# Designing a minibinder against AurF

The target is AurF, a p-aminobenzoate N-oxygenase. Its binding site is a largely helical surface where hydrophobic and aromatic side chains lie among positively charged arginines and lysines.

Target sequence: MTAAAQSTNLTDPTGDDNVISLRDEGPQQVSERLLASAARLSRNAMTEIDWSEPMDPTKYGCSPEWSSLYGTDYWDELTEEQRIAVTRHEFASIMNIGIWFEMILQEMVIRDQYLGEYHSPEYQFALTEIADECRHSIMFAKASEKMVGTSYKPSKRVGRLGKLFKMTAKNEVAYGGILVAEEVLDVFQRGCMRDDRVLPFIRTVNEIHVLEESRHMRFAREEVRDSLAGVSWARRQFSAYYIAAGAYFIVSSLVQPQAYADAGLDVQRAVREARNNEHFHSMVRSSCAHLMEFLDEVGLLTRPAARIYRKVHML

Starting binder, 66 residues: LIFILFDYLIFSGSNDDSPDDKYDFMFASEDSPDDKKIARKAKKEMKAAGFNTANELLEYLEKKLS

Backbone model:
């Protein structure tokens, strides 16, 4: 009749470093906290932004220092009106490319969760992530329409590569791709959301996205760690390379060359000078510093992967 | 095969065989000598597998994996 004694507490009585940390959380415990956070803090751009508000013609589409042309001779030659126009078209491109990779991410998450465990916090948080991405894609579509009235898409080839990626990427490759796509923009958006030179509704777009994507990035990091537990060396090499290839295609697509044409610039000159712009390379590299630390920590920053990241200035 | 395609596309730079996408990857560094070696090897392997262009290999992969 005594059922006593066999329950040991979570604290190891030997003291010191033998305590199994109650703060070490697996994906389930992380997902429980993220669900609670999402329930309290979810945003809705449709009600938070006055889409009828007139646009101030003097405001930028993004902080000027984040233009792909800032720091080039071409930028110095632009009028103020041209600088405003190019930042608006560049950020419209970034938002629309965001729609493209958020759709890829949604499809991968849905596939991963099909017939999943409905009562698990992981399943439920994955669905909140999909709902957030749907709202973000609508927000990006409306914001780009209001700001410039045109849309941008990846090149035909990159679009086909994206389709191939979403059909084949699983586990750490899928969540590594999610993490890359969201982390590469985070520093940029945090800067722009506080910049009075930027259109007010664009500041709100950046704020909403940053706040909500912090949950998605934490979830993706945990999923990557969990998926990599016990994987072979060969699988690790494969996944490291595939994630890096995905990053290359995403980052290189963010500003479409058509954005320069729509802003009234010489596209050949703009592309040449943007490609050689060491200021922009430094901004991209600094934006990816935390991402590269994480990839290295989990063993995904292999030599072949690092070569790719350096090729696109993320490392 | 897919990594052959990635090696070719990432490291070929301005030597890409797609005329519609000449500005693709515009933020990538110009090709180094090592990049050119990787691209040439990938192109050789792609041709040995029966694909003369990156678009042919991409089309094959789309059909095989769909």
């Amino acid at each position: 009749m005594t059922a006593a004694a066999q329950s040991t507490n979570l604290t190891d009585p030997t003291g010191d470093d033998n305590v199994i940390s109650l703060r070490d959380e697996g994906p389930q415990q992380v997902s429980e906290r993220l669900l609670a956070s999402a329930a309290r803090l979810s945003r809705n751009a449709m009600t938070e932004i006055d889409w009828s508000e007139p646009m101030d013609p003097t405001k930028y589409g993004c902080s000027p220092e984040w233009s792909s042309l800032y720091g080039t001779d071409y930028w110095d030659e632009l009028t103020e009106e041209q600088r405003i126009a190019v930042t608006r078209h560049e950020f419209a491109s970034i938002m629309n490319i965001g729609i493209w990779f958020e759709m890829i991410l949604q499809e991968m998450v849905i596939r991963d969760q099909y017939l999943g465990e409905y009562h698990s916090p992981e399943y439920q948080f994955a669905l909140t992530e999909i709902a957030d991405e749907c709202r973000h894609s609508i927000m990006f579509a409306k914001a780009s329409e209001k700001m410039v009235g045109t849309s941008y898409k990846p090149s035909k080839r990159v679009g086909r590569l994206g389709k191939l990626f979403k059909m084949t990427a699983k586990n750490e490759v899928a969540y590594g791709g999610i993490l890359v796509a969201e982390e590469v923009l985070d520093v940029f958006q945090r800067g722009c959301m506080r910049d009075d030179r930027v259109l007010p509704f664009i500041r709100t777009v950046n704020e909403i996205h940053v706040l909500e994507e912090s949950r998605h990035m934490r979830f993706a990091r945990e999923e990557v760690r969990d998926s990599l537990a016990g994987v072979s060396w060969a699988r690790r090499q494969f996944s490291a390379y595939y994630i890096a290839a995905g990053a290359y295609f995403i980052v290189s697509s963010l500003v479409q060359p058509q954005a320069y044409a729509d802003a009234g610039l010489d596209v050949q000159r703009a592309v040449r000078e943007a490609r050689n712009n060491e200021h922009f390379h430094s901004m991209v590299r600094s934006s990816c510093a935390h991402l590269m630390e994480f990839l290295d920590e989990v063993g995904l920053l292999t030599r072949p992967a690092a070569r790719i990241y350096r090729k696109v200035h993320m490392l | 095969l897919i990594f052959i395609l990635f090696d070719y596309l990432i490291f070929s730079g301005s030597n890409d065989d797609s005329p519609d996408d000449k500005y693709d990857f515009m933020f990538a560094s110009e090709d180094s000598p090592d990049d050119k070696k990787i691209a040439r090897k990938a192109k050789k392997e792609m041709k040995a597998a029966g694909f003369n262009t990156a678009n042919e290999l991409l089309e094959y992969l789309e059909k095989k994996l769909s």

All structures here are computed models, and the binding outcomes are predicted from them rather than measured. Each trial mutates the running best, initially the starting binder, and is compared with it.

## Trial 1. Position 21

The binder receives asparagine in place of Asp21, a helix 2 residue that only grazes the target's Ser155 and Arg157. Predicted binding stays about the same, so Asp21 remains. Asn21 rests against Arg157, but the closer contact brings no evident benefit.

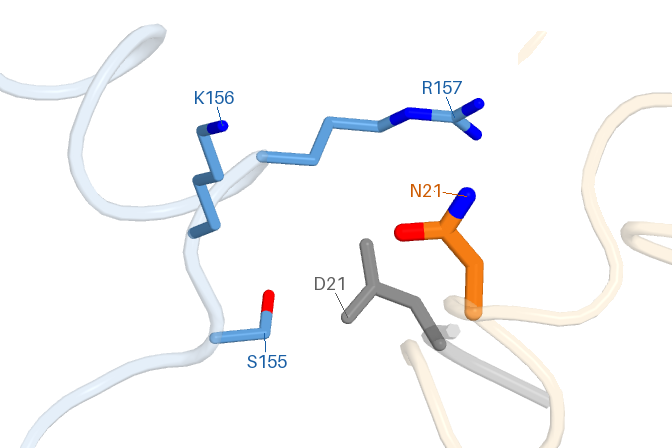
Asparagine (orange) in place of the binder's Asp21 (gray), with target residues Ser155, Lys156 and Arg157 (blue). Dashes in these pictures mark polar contacts in a single prediction; the discussion ignores those that don't recur across predictions.

## Trial 2. Positions 11, 29 and 58

Three mutations come together: leucine in place of Phe11, tryptophan in place of Ser29 and alanine in place of Leu58. Phe11, in helix 1, touches the target's Arg307, Ile308 and Lys311. Ser29, in a loop, hydrogen-bonds to target Lys311 and His313, and Leu58, in helix 4, meets target Arg160.

The combination is predicted to impair binding and is dropped. Trp29 and Ala58 keep their predecessors' partners, whereas Leu11 reaches only Lys311. Lost packing at position 11 is a plausible cause, although this trial cannot separate the mutations.

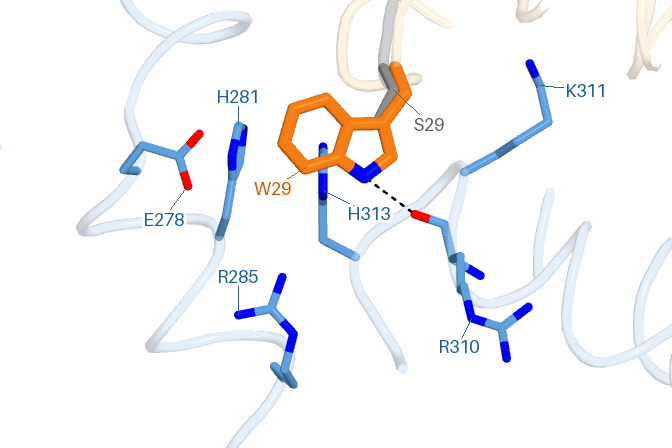
Tryptophan in place of Ser29, with target residues including Arg310, Lys311 and His313.

## Trial 3. Position 11

Tyrosine in place of Phe11 adds a hydroxyl to the ring lying against target Arg307, Ile308 and Lys311. This is predicted to improve binding, and the variant becomes the running best. Tyr11 contacts Arg307 and Lys311, while binder Asp7 gains a backbone hydrogen bond to target Tyr241. A ring with a polar tip may suit these long, charged neighbors, though no hydrogen bond from the hydroxyl appears.

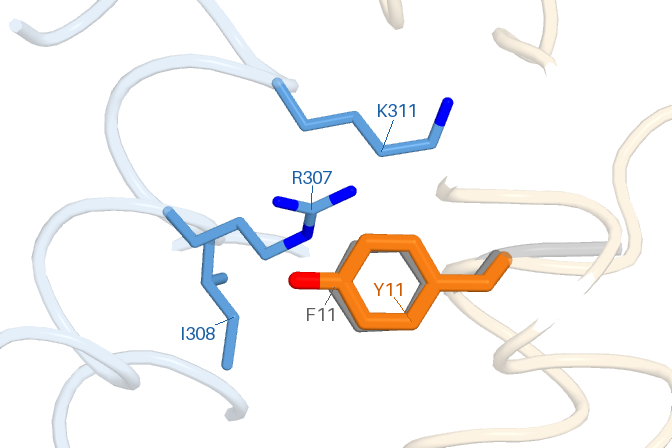
Tyrosine in place of Phe11, with target Arg307, Ile308 and Lys311.

## Trial 4. Position 21

The mutation is threonine in place of Asp21, which has no consistent target partner. It is predicted to leave binding essentially unchanged and is not kept. Thr21 meets target Arg157, but the binder's Ile10 and Asp35 lose packing against target Lys311, perhaps offsetting the gain.

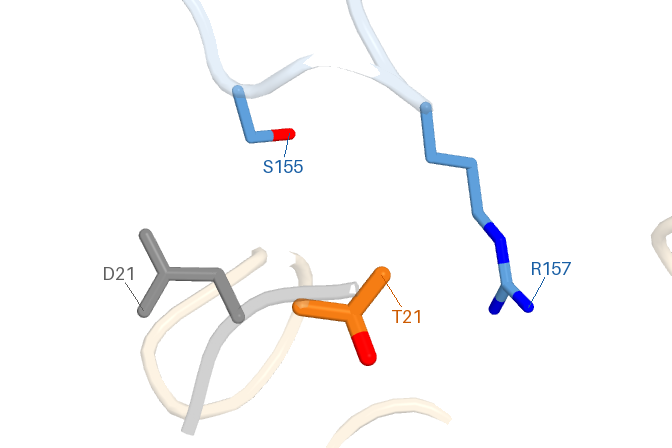
Threonine in place of Asp21, with target Ser155 and Arg157.

## Trial 5. Position 55

Helix 4 takes aspartate in place of Asn55, which hydrogen-bonds to target Arg157. No appreciable change in binding is predicted, and Asn55 stays. Asp55 forms salt bridges with target Arg157 and Arg160. The cost of stripping water from the charges may cancel their attraction.

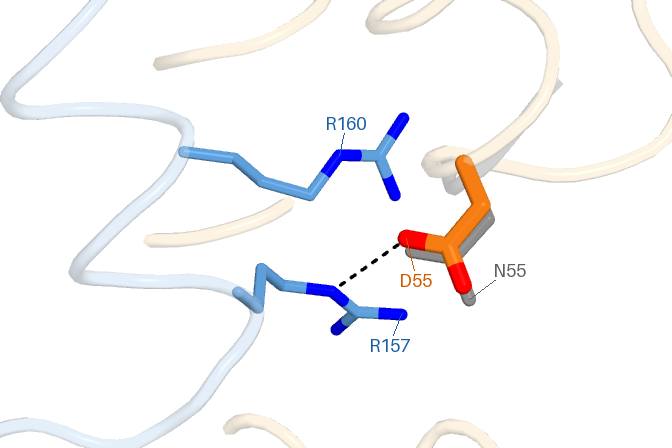
Aspartate in place of Asn55, with target Arg157 and Arg160.

## Trial 6. Position 18

This trial puts aspartate in place of Ser18, a loop residue with a backbone hydrogen bond to target Arg157. Predicted binding holds level, so serine is retained. Binder Asp18 and Asp21 now form salt bridges with Arg157 while Asp16 loses its own, suggesting that the acidic groups compete for one partner.

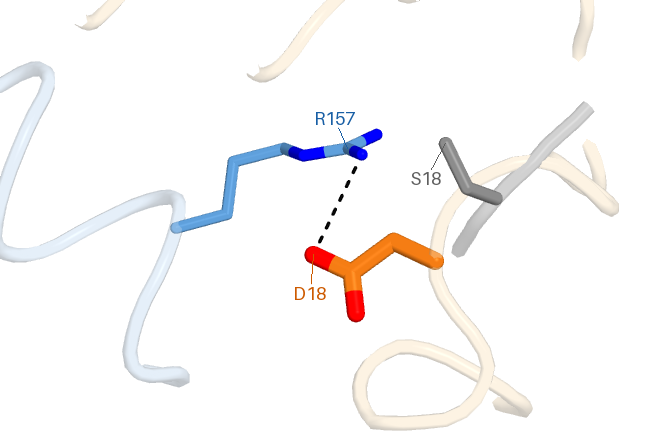
Aspartate in place of Ser18, with target Arg157.

## Trial 7. Position 11

Leucine in place of Tyr11 sets a branched aliphatic group where the ring meets target Arg307 and Lys311. The mutation is predicted to diminish binding, and Tyr11 stays. Leu11 touches the same partners, but other contacts disappear, including binder Ile10's with Lys311 and Asp7's backbone hydrogen bond to target Tyr241. The broader ring may seat helix 1 better.

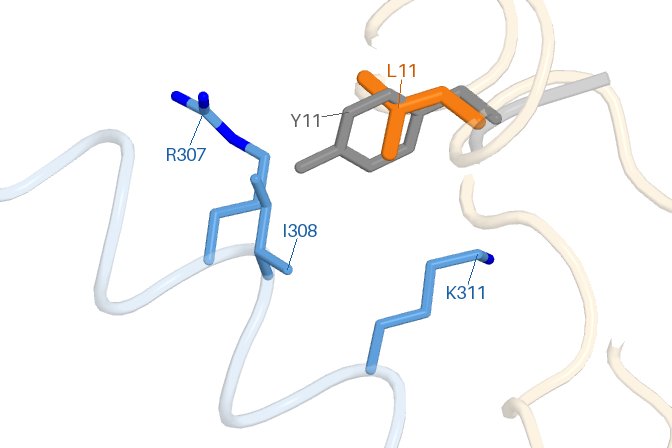
Leucine in place of Tyr11, with target Arg307, Ile308 and Lys311.

## Trial 8. Position 29

Tryptophan in place of Ser29, which hydrogen-bonds to target Lys311 and His313, now comes alone. Binding is predicted to be much the same, and the mutation is set aside. Trp29 trades those bonds for packing against target Arg275. This tolerance hints that the other mutations drive the result of trial 2, although tryptophan sits differently there.

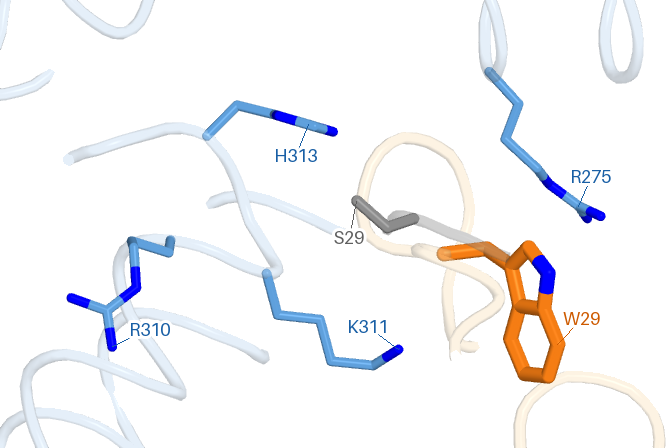
Tryptophan in place of Ser29, with target Arg275, Arg310, Lys311 and His313.

## Trial 9. Position 9

Helix 1 receives phenylalanine in place of Leu9, which touches target Arg157, Leu161 and Phe249. The predicted effect on binding is negligible, so Leu9 remains. Phe9 keeps Arg157 and Leu161 but loses Phe249. The site apparently accommodates extra bulk without rewarding it.

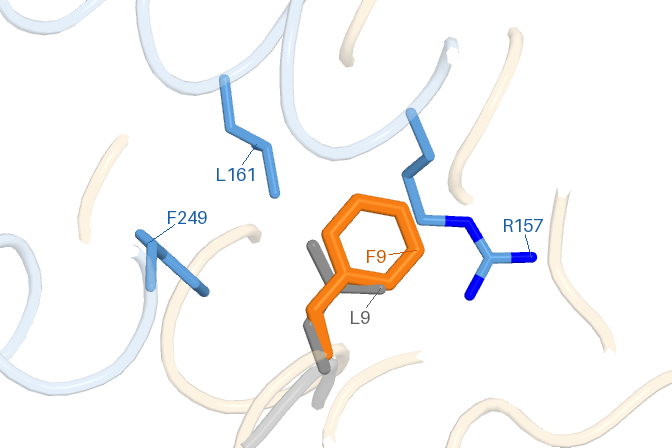
Phenylalanine in place of Leu9, with target Arg157, Leu161 and Phe249.

## Trial 10. Positions 7, 21 and 65

The variant carries threonine in place of Asp7, threonine in place of Asp21 and tyrosine in place of Leu65. Asp7, in helix 1, hydrogen-bonds to target Tyr241. Asp21 lacks a regular partner, and Leu65, in helix 4, lies against target Thr168.

Together they are predicted to boost binding, and all three enter the running best. Thr7 still hydrogen-bonds to Tyr241, Thr21 meets target Arg157, and Tyr65 stays against Thr168. Elsewhere, binder Ile2 also reaches Thr168, and Asp20 bonds to the backbone of target Lys156. Since Thr21 alone is neutral in trial 4, the gain probably involves Thr7, Tyr65 or a joint effect.

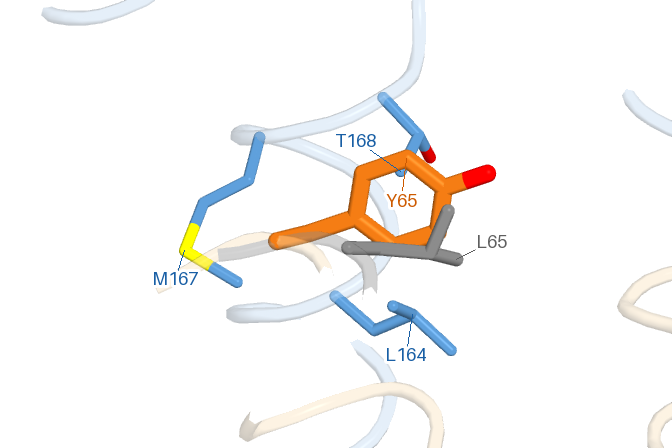
Tyrosine in place of Leu65, with target Leu164, Met167 and Thr168.

## Trial 11. Position 29

Alanine in place of Ser29 removes the hydroxyl from a residue bonded to target Lys311 and His313. Predicted binding hardly moves, and Ser29 is kept. Ala29 loses the His313 bond but preserves backbone hydrogen bonding with Lys311. Taken with trial 8, this suggests that the serine side chain is dispensable.

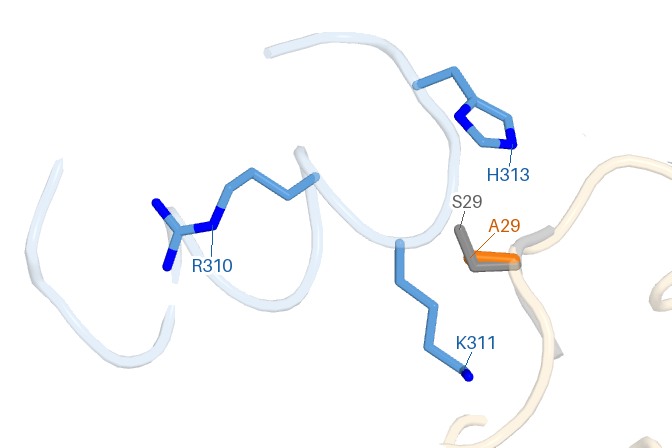
Alanine in place of Ser29, with target Arg310, Lys311 and His313.

## Trial 12. Positions 9, 16 and 61

The mutations are phenylalanine in place of Leu9, serine in place of Asp16 and phenylalanine in place of Leu61. Leu9 touches target Arg157 and Leu161, the loop residue Asp16 forms a salt bridge with Arg157, and Leu61, in helix 4, meets target Leu164.

The set is predicted to leave binding about where it is, and none is carried forward. Both rings keep the leucines' partners, while Ser16 only brushes Arg157. Binder Asp24 gains a salt bridge to that arginine, which may compensate.

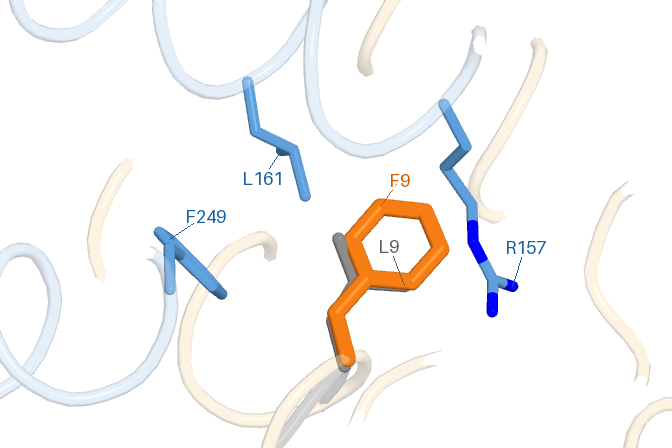
Phenylalanine in place of Leu9, with target Arg157, Leu161 and Phe249.

## Trial 13. Position 35

Helix 3 takes leucine in place of Asp35, which forms salt bridges with target Arg307 and Lys311. The exchange is predicted to impair binding, so Asp35 stays. Leu35 makes no lasting contact with the target. The charge pairing probably matters here because, unlike at target Arg157, no other acidic residue steps in.

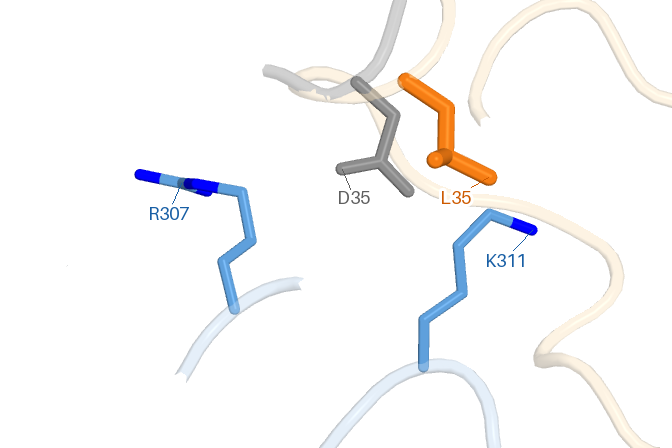
Leucine in place of Asp35, with target Arg307 and Lys311.

## Trial 14. Position 11

The binder receives lysine in place of Tyr11, whose ring now contacts target Arg307, Ile308 and Lys311. Lysine is predicted to diminish binding and is discarded. Lys11 scarcely reaches Arg307, and that arginine loses both its salt bridge with binder Asp35 and its packing with Ile38. Loss of the ring, compounded by repulsion between positive charges, is the likely reason.

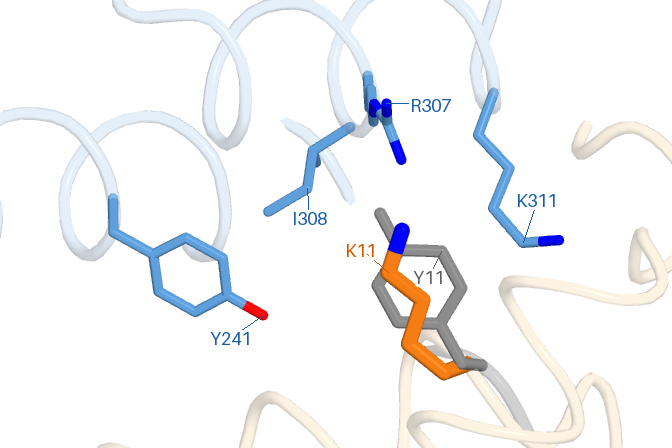
Lysine in place of Tyr11, with target Tyr241, Arg307, Ile308 and Lys311.

## Trial 15. Position 23

Helix 2 carries phenylalanine in place of Tyr23, which rests on target Pro257, Val267 and Val271. Little difference in binding is predicted, and Tyr23 remains. Phe23 keeps Pro257 and Val271, so the ring seems to suffice on this nonpolar patch.

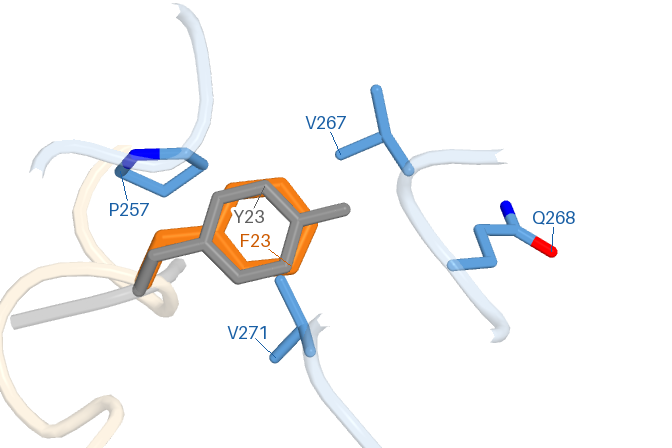
Phenylalanine in place of Tyr23, with target Pro257, Val267, Gln268 and Val271.

## Trial 16. Position 31

The mutation is proline in place of Asp31, a loop residue salt-bridged to target Lys311. It is predicted to improve binding and joins the running best. Pro31 only skims Lys311, so its own contacts do not explain the gain. Elsewhere, binder Ile10 gains a backbone hydrogen bond to target Tyr248, Asp24 a salt bridge with target Arg157, and Phe25 contact with target Ser252, while a few other contacts lapse. Proline restricts the backbone and may hold the loop in a favorable shape.

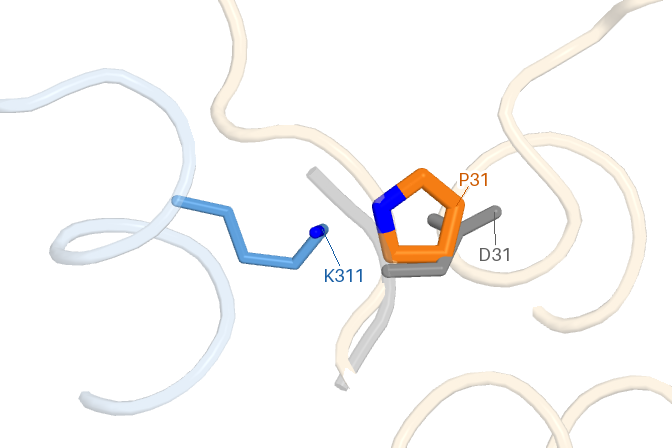
Proline in place of Asp31, with target Lys311.

## The overall best design

The variant from trial 16 is the best overall: LIFILFTYLIYSGSNDDSPDTKYDFMFASEPSPDDKKIARKAKKEMKAAGFNTANELLEYLEKKYS

It differs from the start at Thr7, Tyr11, Thr21, Pro31 and Tyr65, which together are predicted to improve binding greatly. Its interface is modeled with confidence.

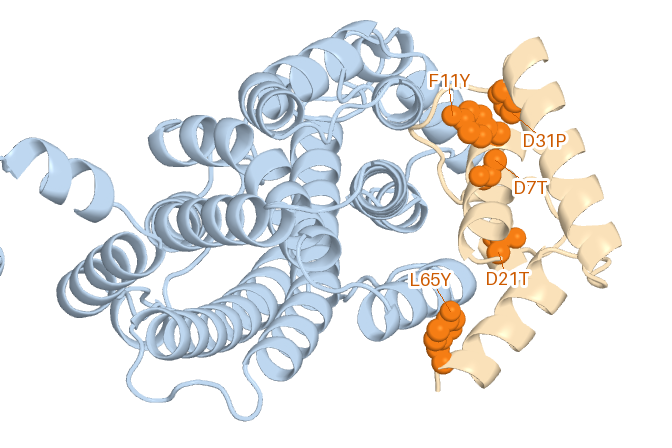
The final complex, with AurF pale blue, the binder pale orange and the side chains that differ from the start as orange spheres.

## What AurF wants from a binder

The modeled interface rests on nonpolar side chains. The binder's Phe6 and Ile10 cover target Ala245 and Phe249, while Phe25, Met26 and Phe27 spread over target Tyr248, Pro257 and Phe280. These positions are never mutated, so their importance is inferred from contacts alone.

The predictions favor an aromatic residue at binder position 11, preferably tyrosine, and aspartate at 35, both facing target Arg307 and Lys311. They also favor proline at 31, and Thr7, Thr21 and Tyr65 as a group. They tolerate leucine or phenylalanine at 9, tyrosine or phenylalanine at 23, and small or large side chains at 29.

Extra negative charge near target Arg157 brings no predicted benefit, even when it forms salt bridges. The changes to avoid, according to the predictions, are leucine or lysine at position 11 and replacing the carboxylate at 35 with a nonpolar group.